Designing a nanobody against a Methylobacterium DUF6894 protein

Target, the DUF6894 domain-containing protein from Methylobacterium: MTRYFFNVYDGVSPIDTDGTELSDGQQARREAIRMAGLILMNEGDRLQAGRGWRLEVTDDTGLVLFQLDVQFTEMPGIVTLASDRARAASPRR

Starting nanobody, numbered sequentially along the chain: EVQLVESGGGLVQPGGSLRLSCTASGMRTGYKRYGWYRQAPGNQRELAATISQFGSTEYADSVKGRFTISRDKNTVYLQMNSLKPEDTAVYYCHLWLYPPGAGVNDYWGQGTQVTVSS

Predicted complex (target, then binder):
């Protein structure tokens, strides 16, 4: 069991001061991916507005073991093909 | 243990304003979303406003343009302007919390009454 710290860098979030006991680094990676996916599901509007974020995972000494960087990049020339004009958004459910 | 303490409710005339506060304590670090829900007598609890840890906000259509949710660290605010009798309800602070390695948890305050009446 090792304590890992999951730090979200978005300009406003606090540092993880509690940490989480996990069996090994592979479990820490799986949890980081799960957490990033949950944030993606809940922060879609911010992300599409061009404000990305980063999830850093450290050990108890503060050493960064890995990070996930999340960005949304619009490619206007590809997205706005002549045949696709004005089909705005369908309601998502 | 997680505690949410609301304040700022009261009696106000139509067209008036109130500011609700909710301070959260005792929670682990994690991804958070704060909210204000309301429940009028005889109705189900409904969302009024939410704010995410990243600052993303959502509002019910019935309050959009009149209510503003904001957050400073672990305190969330609801500024309610141009109040109407239909806004009369008990307002509940809500915290949706995801600590790393754990499941999602929901926490509720005890509620604060807002009454809009002549």
């Amino acid at each position: 069991m090792t304590r890992y710290f999951f730090n979200v860098y978005d300009g406003v979030s606090p540092i993880d001061t509690d940490g989480t006991e996990l069996s090994d680094g592979q479990q820490a990676r799986r949890e980081a991916i799960r957490m990033a996916g949950l944030i993606l599901m809940n922060e879609g509007d911010r992300l599409q507005a061009g404000r990305g974020w980063r999830l850093e995972v450290t050990d108890d000494t503060g050493l960064v073991l890995f990070q996930l960087d999340v960005q949304f990049t619009e490619m206007p020339g590809i997205v706005t093909l002549a045949s696709d004009r004005a089909r705005a958004a369908s309601p998502r459910r | 243990e997680v505690q949410l303490v609301e304040s700022g409710g009261g009696l106000v005339q139509p067209g008036g304003s109130l500011r609700l506060s909710c301070t959260a304590s005792g929670m682990r670090t994690g991804y958070k979303r704060y909210g204000w829900y309301r429940q009028a007598p005889g109705n189900q609890r409904e969302l009024a406003a939410t704010i995410s840890q990243f600052g993303s906000t959502e509002y019910a259509d019935s309050v959009k343009g009149r209510f503003t949710i904001s957050r400073d660290k672990n305190t969330v605010y609801l500024q309610m302007n141009s109040l109407k009798p239909e806004d009369t309800a008990v307002y509940y602070c809500h915290l949706w919390l995801y600590p790393p390695g754990a499941g999602v948890n929901d926490y509720w305050g005890q509620g604060t009454q807002v009454t809009v009446s002549s």

Every structure and outcome here is computed, and none is measured.

1. Binder S56 in CDR2 hydrogen-bonds to target E43, while P100 in CDR3 rests against target F6 and M35 and bonds through its backbone to T20. Are S56W and P100M together likely to strengthen binding? No, they probably weaken it greatly, and the starting design remains the running best. No reliable complex emerges. Tryptophan may crowd E43, or losing proline may loosen the loop.

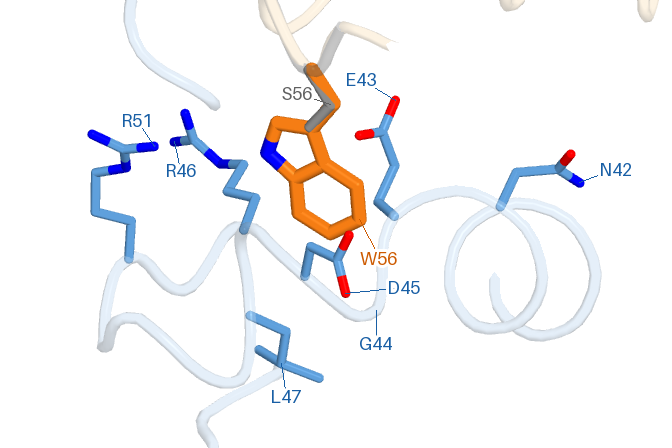
S56W laid onto the earlier pose near target E43 and R46, with the old side chain gray, the new one orange and target residues blue. Here and below, any dashes link polar atoms that lie close in one sampled model; a bond that most other predictions lack is treated as absent in the text.

2. Binder T29 in CDR1 touches D16 and hydrogen-bonds to D18, both in a target loop. Does T29S reduce predicted binding? No, it increases it, and this design becomes the running best. Serine keeps those partners and adds hydrogen bonds to the side chain and backbone of target T17. Shedding a methyl group probably lets the hydroxyl settle closer to this polar loop.

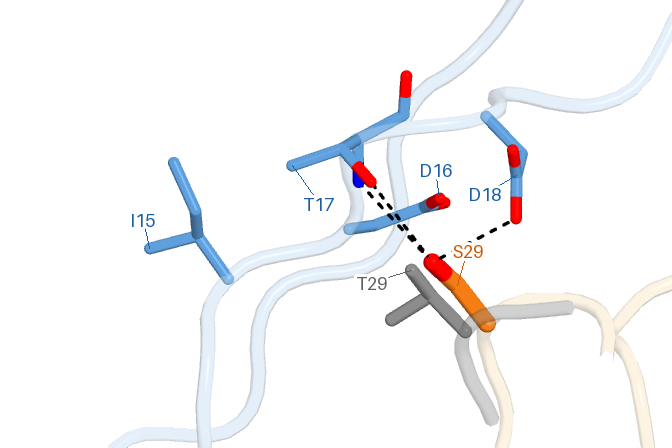
T29S beside target D16, T17 and D18.

3. Binder P100 still meets target F6, M35 and T20. Does P100I favour or disfavour modelled binding? It disfavours it, so proline stays. Isoleucine touches target F6, T20 and E31 but loses M35 and the backbone bond to T20, and CDR1's contacts shift too. Proline's ring may hold CDR3 in a shape that hydrophobicity alone cannot supply.

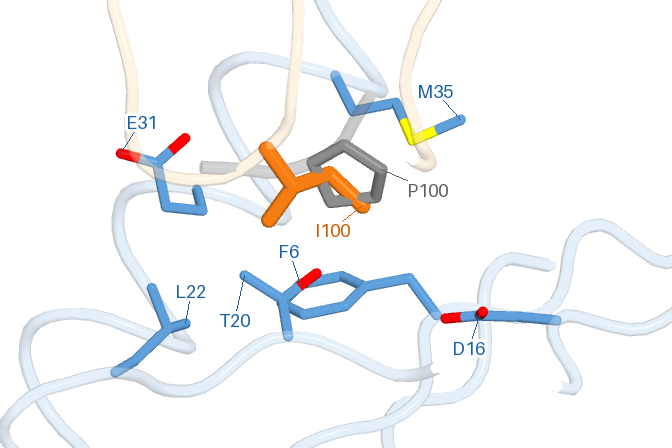
P100I among target F6, T20, E31 and M35.

4. Binder Y31 in CDR1 lies along target I39, N42 and E43, hydrogen-bonding to the last. F54 in CDR2 nestles among target V8, D10, I39, E43, R46 and W53. Would you keep a design with Y31D and F54Y, or drop it? Drop it; predicted binding suffers badly. With no dependable placement to inspect, we can only suspect that aspartate repels E43 or that the added hydroxyl fits poorly at 54.

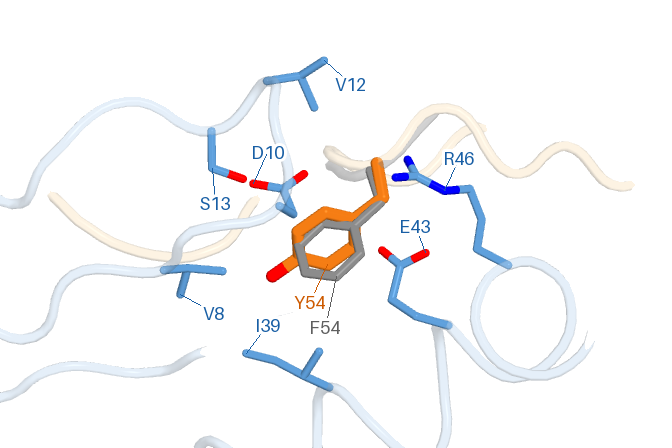
F54Y laid onto the earlier pose near target V8, D10, I39 and R46.

5. In CDR3, W96 grazes target L38 and N42, Y98 covers R34, M35 and L38 while hydrogen-bonding to E31, and P100 sits against F6 and M35. Are W96F, Y98D and P100L likely to strengthen binding? No, they probably weaken it severely, and all are discarded. The binder finds no convincing position. Replacing a ring with an acid near target E31 and losing proline are both plausible causes.

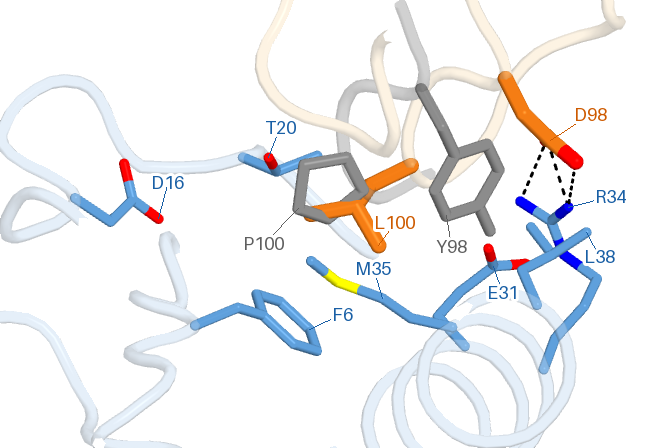
P100L and Y98D near target F6, E31, R34, M35 and L38.

6. Binder F54 occupies the pocket around target V8, I39 and W53, with backbone bonds to E43 and R46. Does F54M reduce predicted binding? No, it increases it, giving a new running best. Methionine keeps most of the pocket contacts, though it loses V8 and the backbone bond to R46. The contacts do not explain the gain, but a flexible hydrophobic chain may fit more comfortably than a rigid ring.

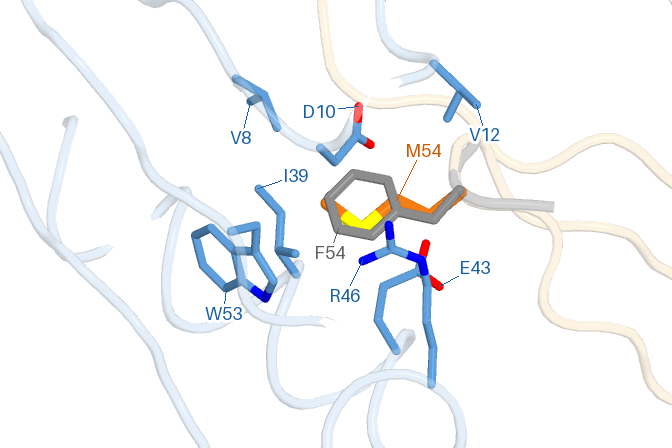
F54M among target D10, I39, E43, R46 and W53.

7. Binder S29 hydrogen-bonds to target T17 and D18, Y98 lies across R34, M35 and L38, and the backbone of A102 in CDR3 bonds to R34. Do S29K, Y98K and A102W favour or disfavour modelled binding? They strongly disfavour it, and none is kept. No credible complex forms. Lysine may be too long for the polar loop or repelled by target R34, but the edits cannot be judged separately.

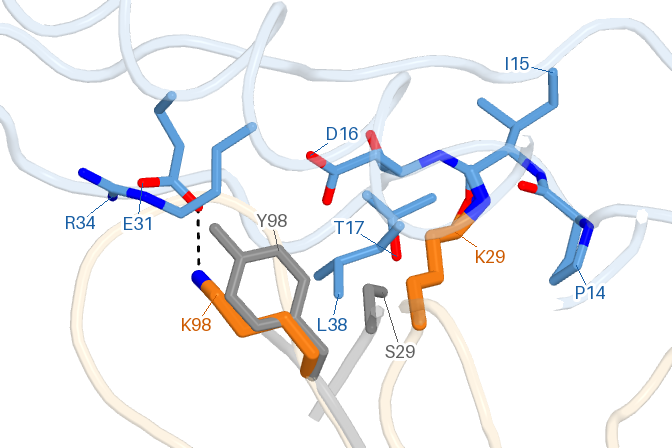
S29K and Y98K near target D16, T17, E31, R34 and L38.

8. Binder S52 in CDR2 hydrogen-bonds to target E43, and A102 has its backbone bond to R34. Would you keep S52A with A102Y, or drop them? Keep them; predicted binding improves, and this is now the running best. Alanine only brushes target N42 and E43, while tyrosine leans on T20. Other bonds rearrange, with binder Q53 gaining a backbone bond to E43. That bond or the new aromatic contact may offset the lost hydroxyl, though neither edit can claim the gain alone.

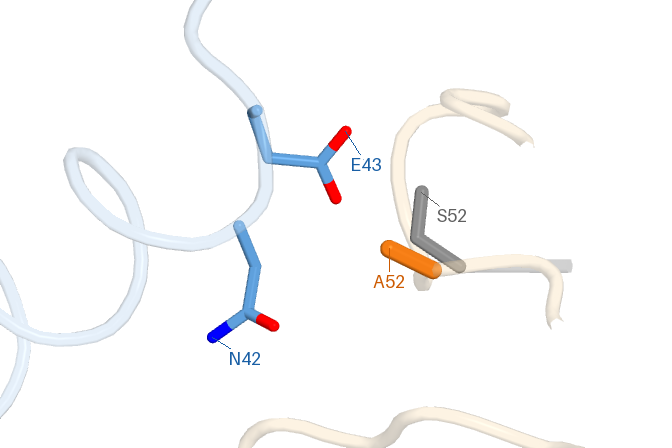
S52A beside target N42 and E43.

9. Binder R33 in CDR1 hydrogen-bonds to target N42, Y98 bonds to E31 while covering R34, M35 and L38, and P99 in CDR3 has no lasting contact. Are R33V, Y98F and P99R likely to strengthen binding? Yes, likely, and all three join the running best. Valine rests against N42, phenylalanine covers the same helical patch without the E31 bond, and R99 has no lasting contact either. Binder P100 now touches target E31. Nonpolar contact appears sufficient along this helix, although the credit belongs to the group.

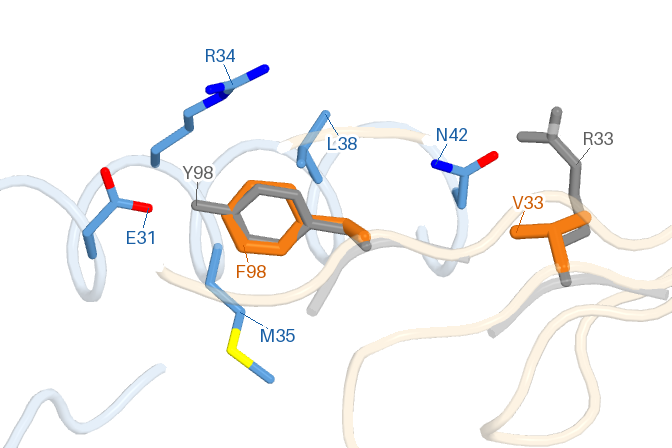
Y98F and R33V along target E31, R34, M35, L38 and N42.

10. Binder M54 contacts target D10, I39, E43, R46 and W53. Does M54N reduce predicted binding? Yes, it reduces it, so methionine stays. Asparagine touches E43 and R46 and bonds to both through its backbone, but no longer reaches D10, I39 or W53. Binder Y31 also loses target M35 and L38. A short polar side chain probably leaves the hydrophobic part of the pocket unfilled.

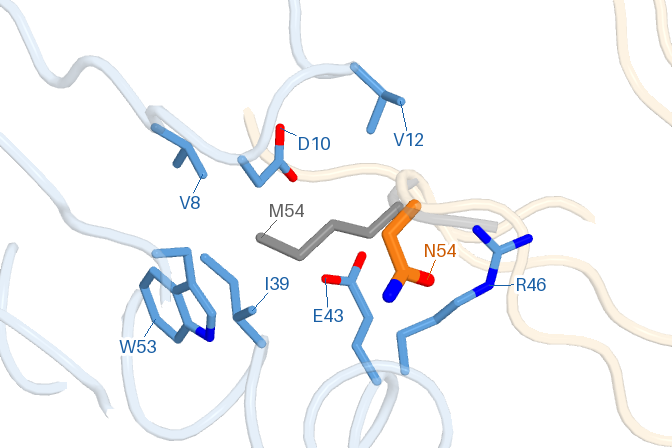
M54N near target I39, E43, R46 and W53.

11. Binder P100 touches target F6, E31 and M35 and bonds to T20, while the backbone of neighbouring G101 bonds to E31. Do P100R and G101Y favour or disfavour modelled binding? They disfavour it heavily, and the running best stands. No trustworthy arrangement is found. Proline and glycine have unusual backbone preferences, so two bulky replacements may distort the turn or simply lack room.

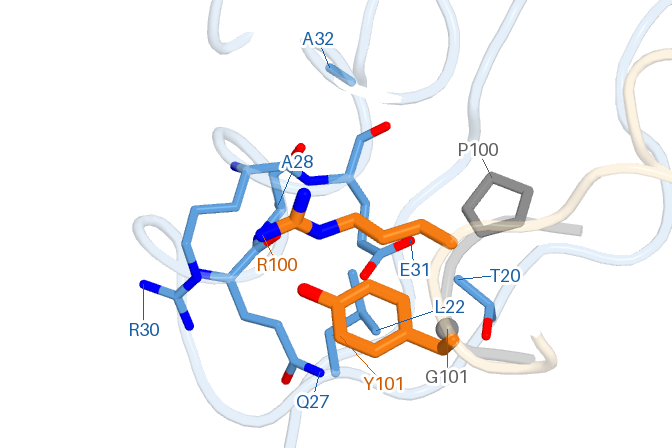
P100R and G101Y laid onto the earlier pose near target T20, L22 and E31.

12. Binder S56 touches target E43 and bonds to it through both side chain and backbone. Would you keep S56Q or drop it? Either way; predicted binding hardly shifts, and the running best retains serine. Glutamine keeps the backbone bond and trades the side-chain bond for bonds to the backbone of target G44 and D45. Binder E58 also ends up near the like-charged D45, so gains and costs may cancel.

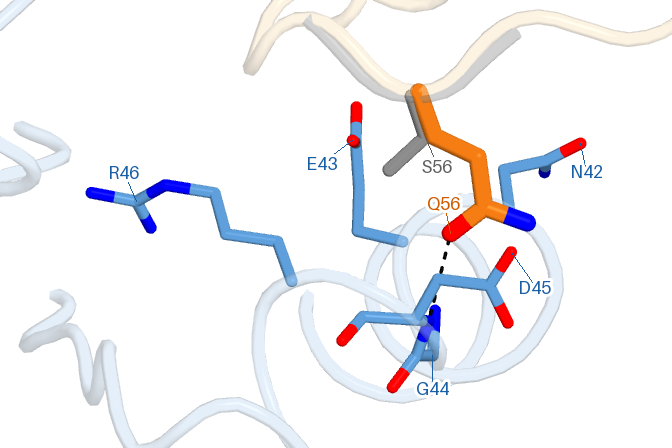
S56Q beside target E43, G44 and D45.

13. Binder R28 in CDR1 forms a salt bridge with target D18, and Q53 in CDR2 hydrogen-bonds to S13 and, through its backbone, to E43. Are R28K and Q53F likely to strengthen binding? No, they probably weaken it, and both are set aside. Lysine scarcely reaches D18. Phenylalanine keeps the backbone bond and lies against target S13 and P14, but cannot replace glutamine's side-chain bond. Either lost polar link could account for the decline.

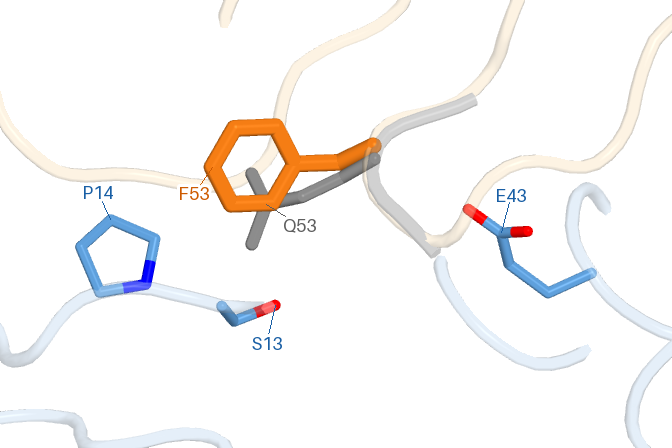
Q53F beside target S13, P14 and E43.

14. Binder M54 sits in the pocket by target I39 and W53, and W96 rests on L38. Do M54L and W96F reduce predicted binding? No, binding holds about level, and the running best is unchanged. Leucine keeps methionine's contacts and adds target V8 and a backbone bond to R46. Phenylalanine keeps L38 and reaches P91 and R93 in the target's tail. Both sites seem to accept another hydrophobic residue, unless opposing effects cancel.

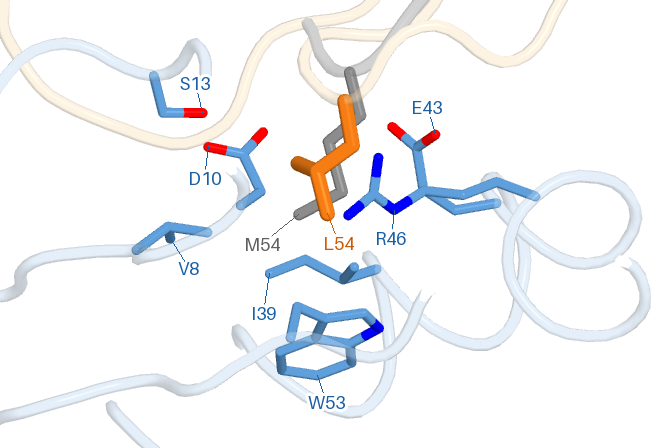
M54L among target V8, I39, R46 and W53.

15. Binder F98 covers target R34, M35 and L38, and P100 touches F6, E31 and M35 while bonding to T20. Do F98Y and P100I favour or disfavour modelled binding? They disfavour it, and neither is kept. Tyrosine regains its bond to E31, and isoleucine adds contact with target L22. However, the backbone bonds from position 100 to T20 and from G101 to E31 disappear. Since P100I also did worse alone, losing proline is the likelier cause.

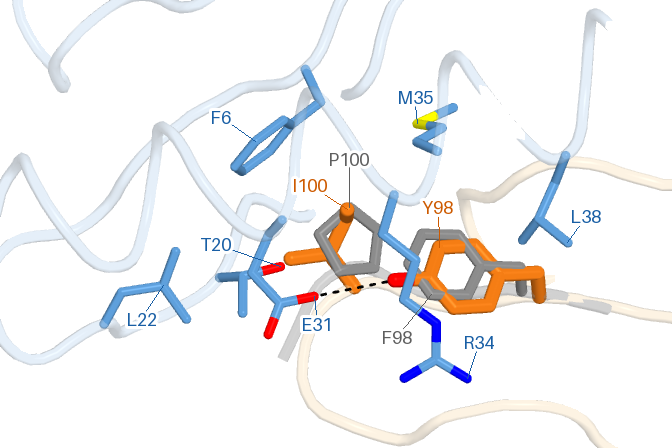
P100I and F98Y near target F6, T20, L22, E31 and M35.

16. Binder M54 reaches target I39 and W53 and also touches the charged D10, E43 and R46. Would you keep M54D or drop it? Drop it; predicted binding suffers. Aspartate forms a salt bridge with R46 but sits near the like-charged E43 and, as asparagine did, loses D10, I39 and W53. The salt bridge apparently cannot pay for the missing hydrophobic contact.

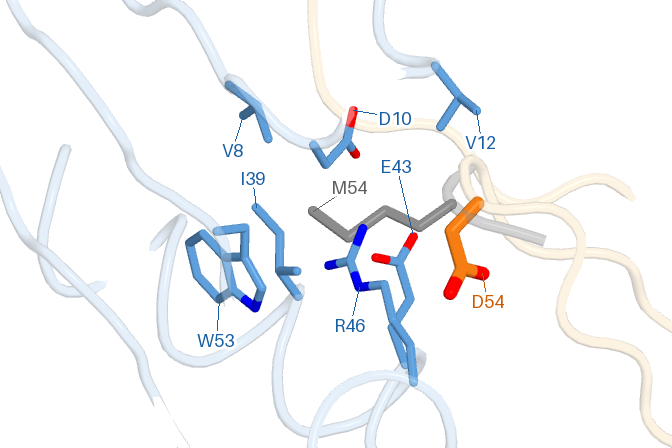
M54D near target I39, E43, R46 and W53.

The best design overall comes from step 9 and is predicted to bind far better than the start. It carries T29S, R33V, S52A, F54M, Y98F, P99R and A102Y.

Final sequence: EVQLVESGGGLVQPGGSLRLSCTASGMRSGYKVYGWYRQAPGNQRELAATIAQMGSTEYADSVKGRFTISRDKNTVYLQMNSLKPEDTAVYYCHLWLFRPGYGVNDYWGQGTQVTVSS

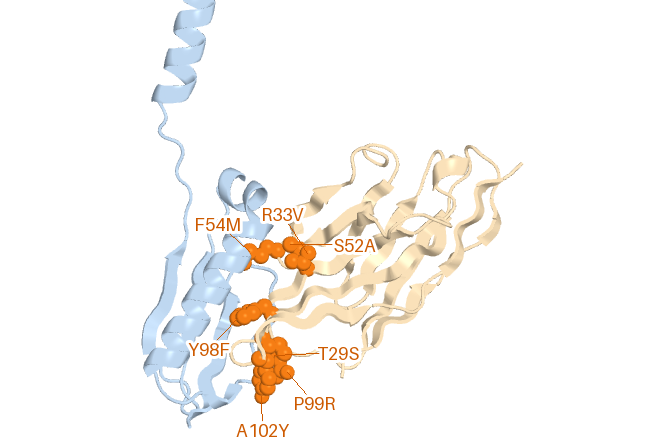
The final complex, with the target pale blue, the binder pale orange and side chains that differ from the start as orange spheres.

So what does this target want? The predictions favour hydrophobic cover along its helix from R34 to N42, supplied by binder Y31, V33, W96 and F98, though several of these are never tested singly. They favour a hydrophobic side chain at binder position 54, reaching target I39 and W53: methionine improves on phenylalanine, and leucine appears comparable to methionine. In CDR3 they favour keeping P100 and G101, whose backbones bond to target T20 and E31.

Around these contacts, the predictions favour well-placed polar groups: a small serine at binder position 29 for the target's D16 to D18 loop, R28 for D18, Q53 for S13, and serine or glutamine at 56 near E43. They argue against short polar or acidic residues at 54 and against replacing P100. Charged replacements for the rings at binder positions 31 and 98 also look risky, although they appear only alongside other edits.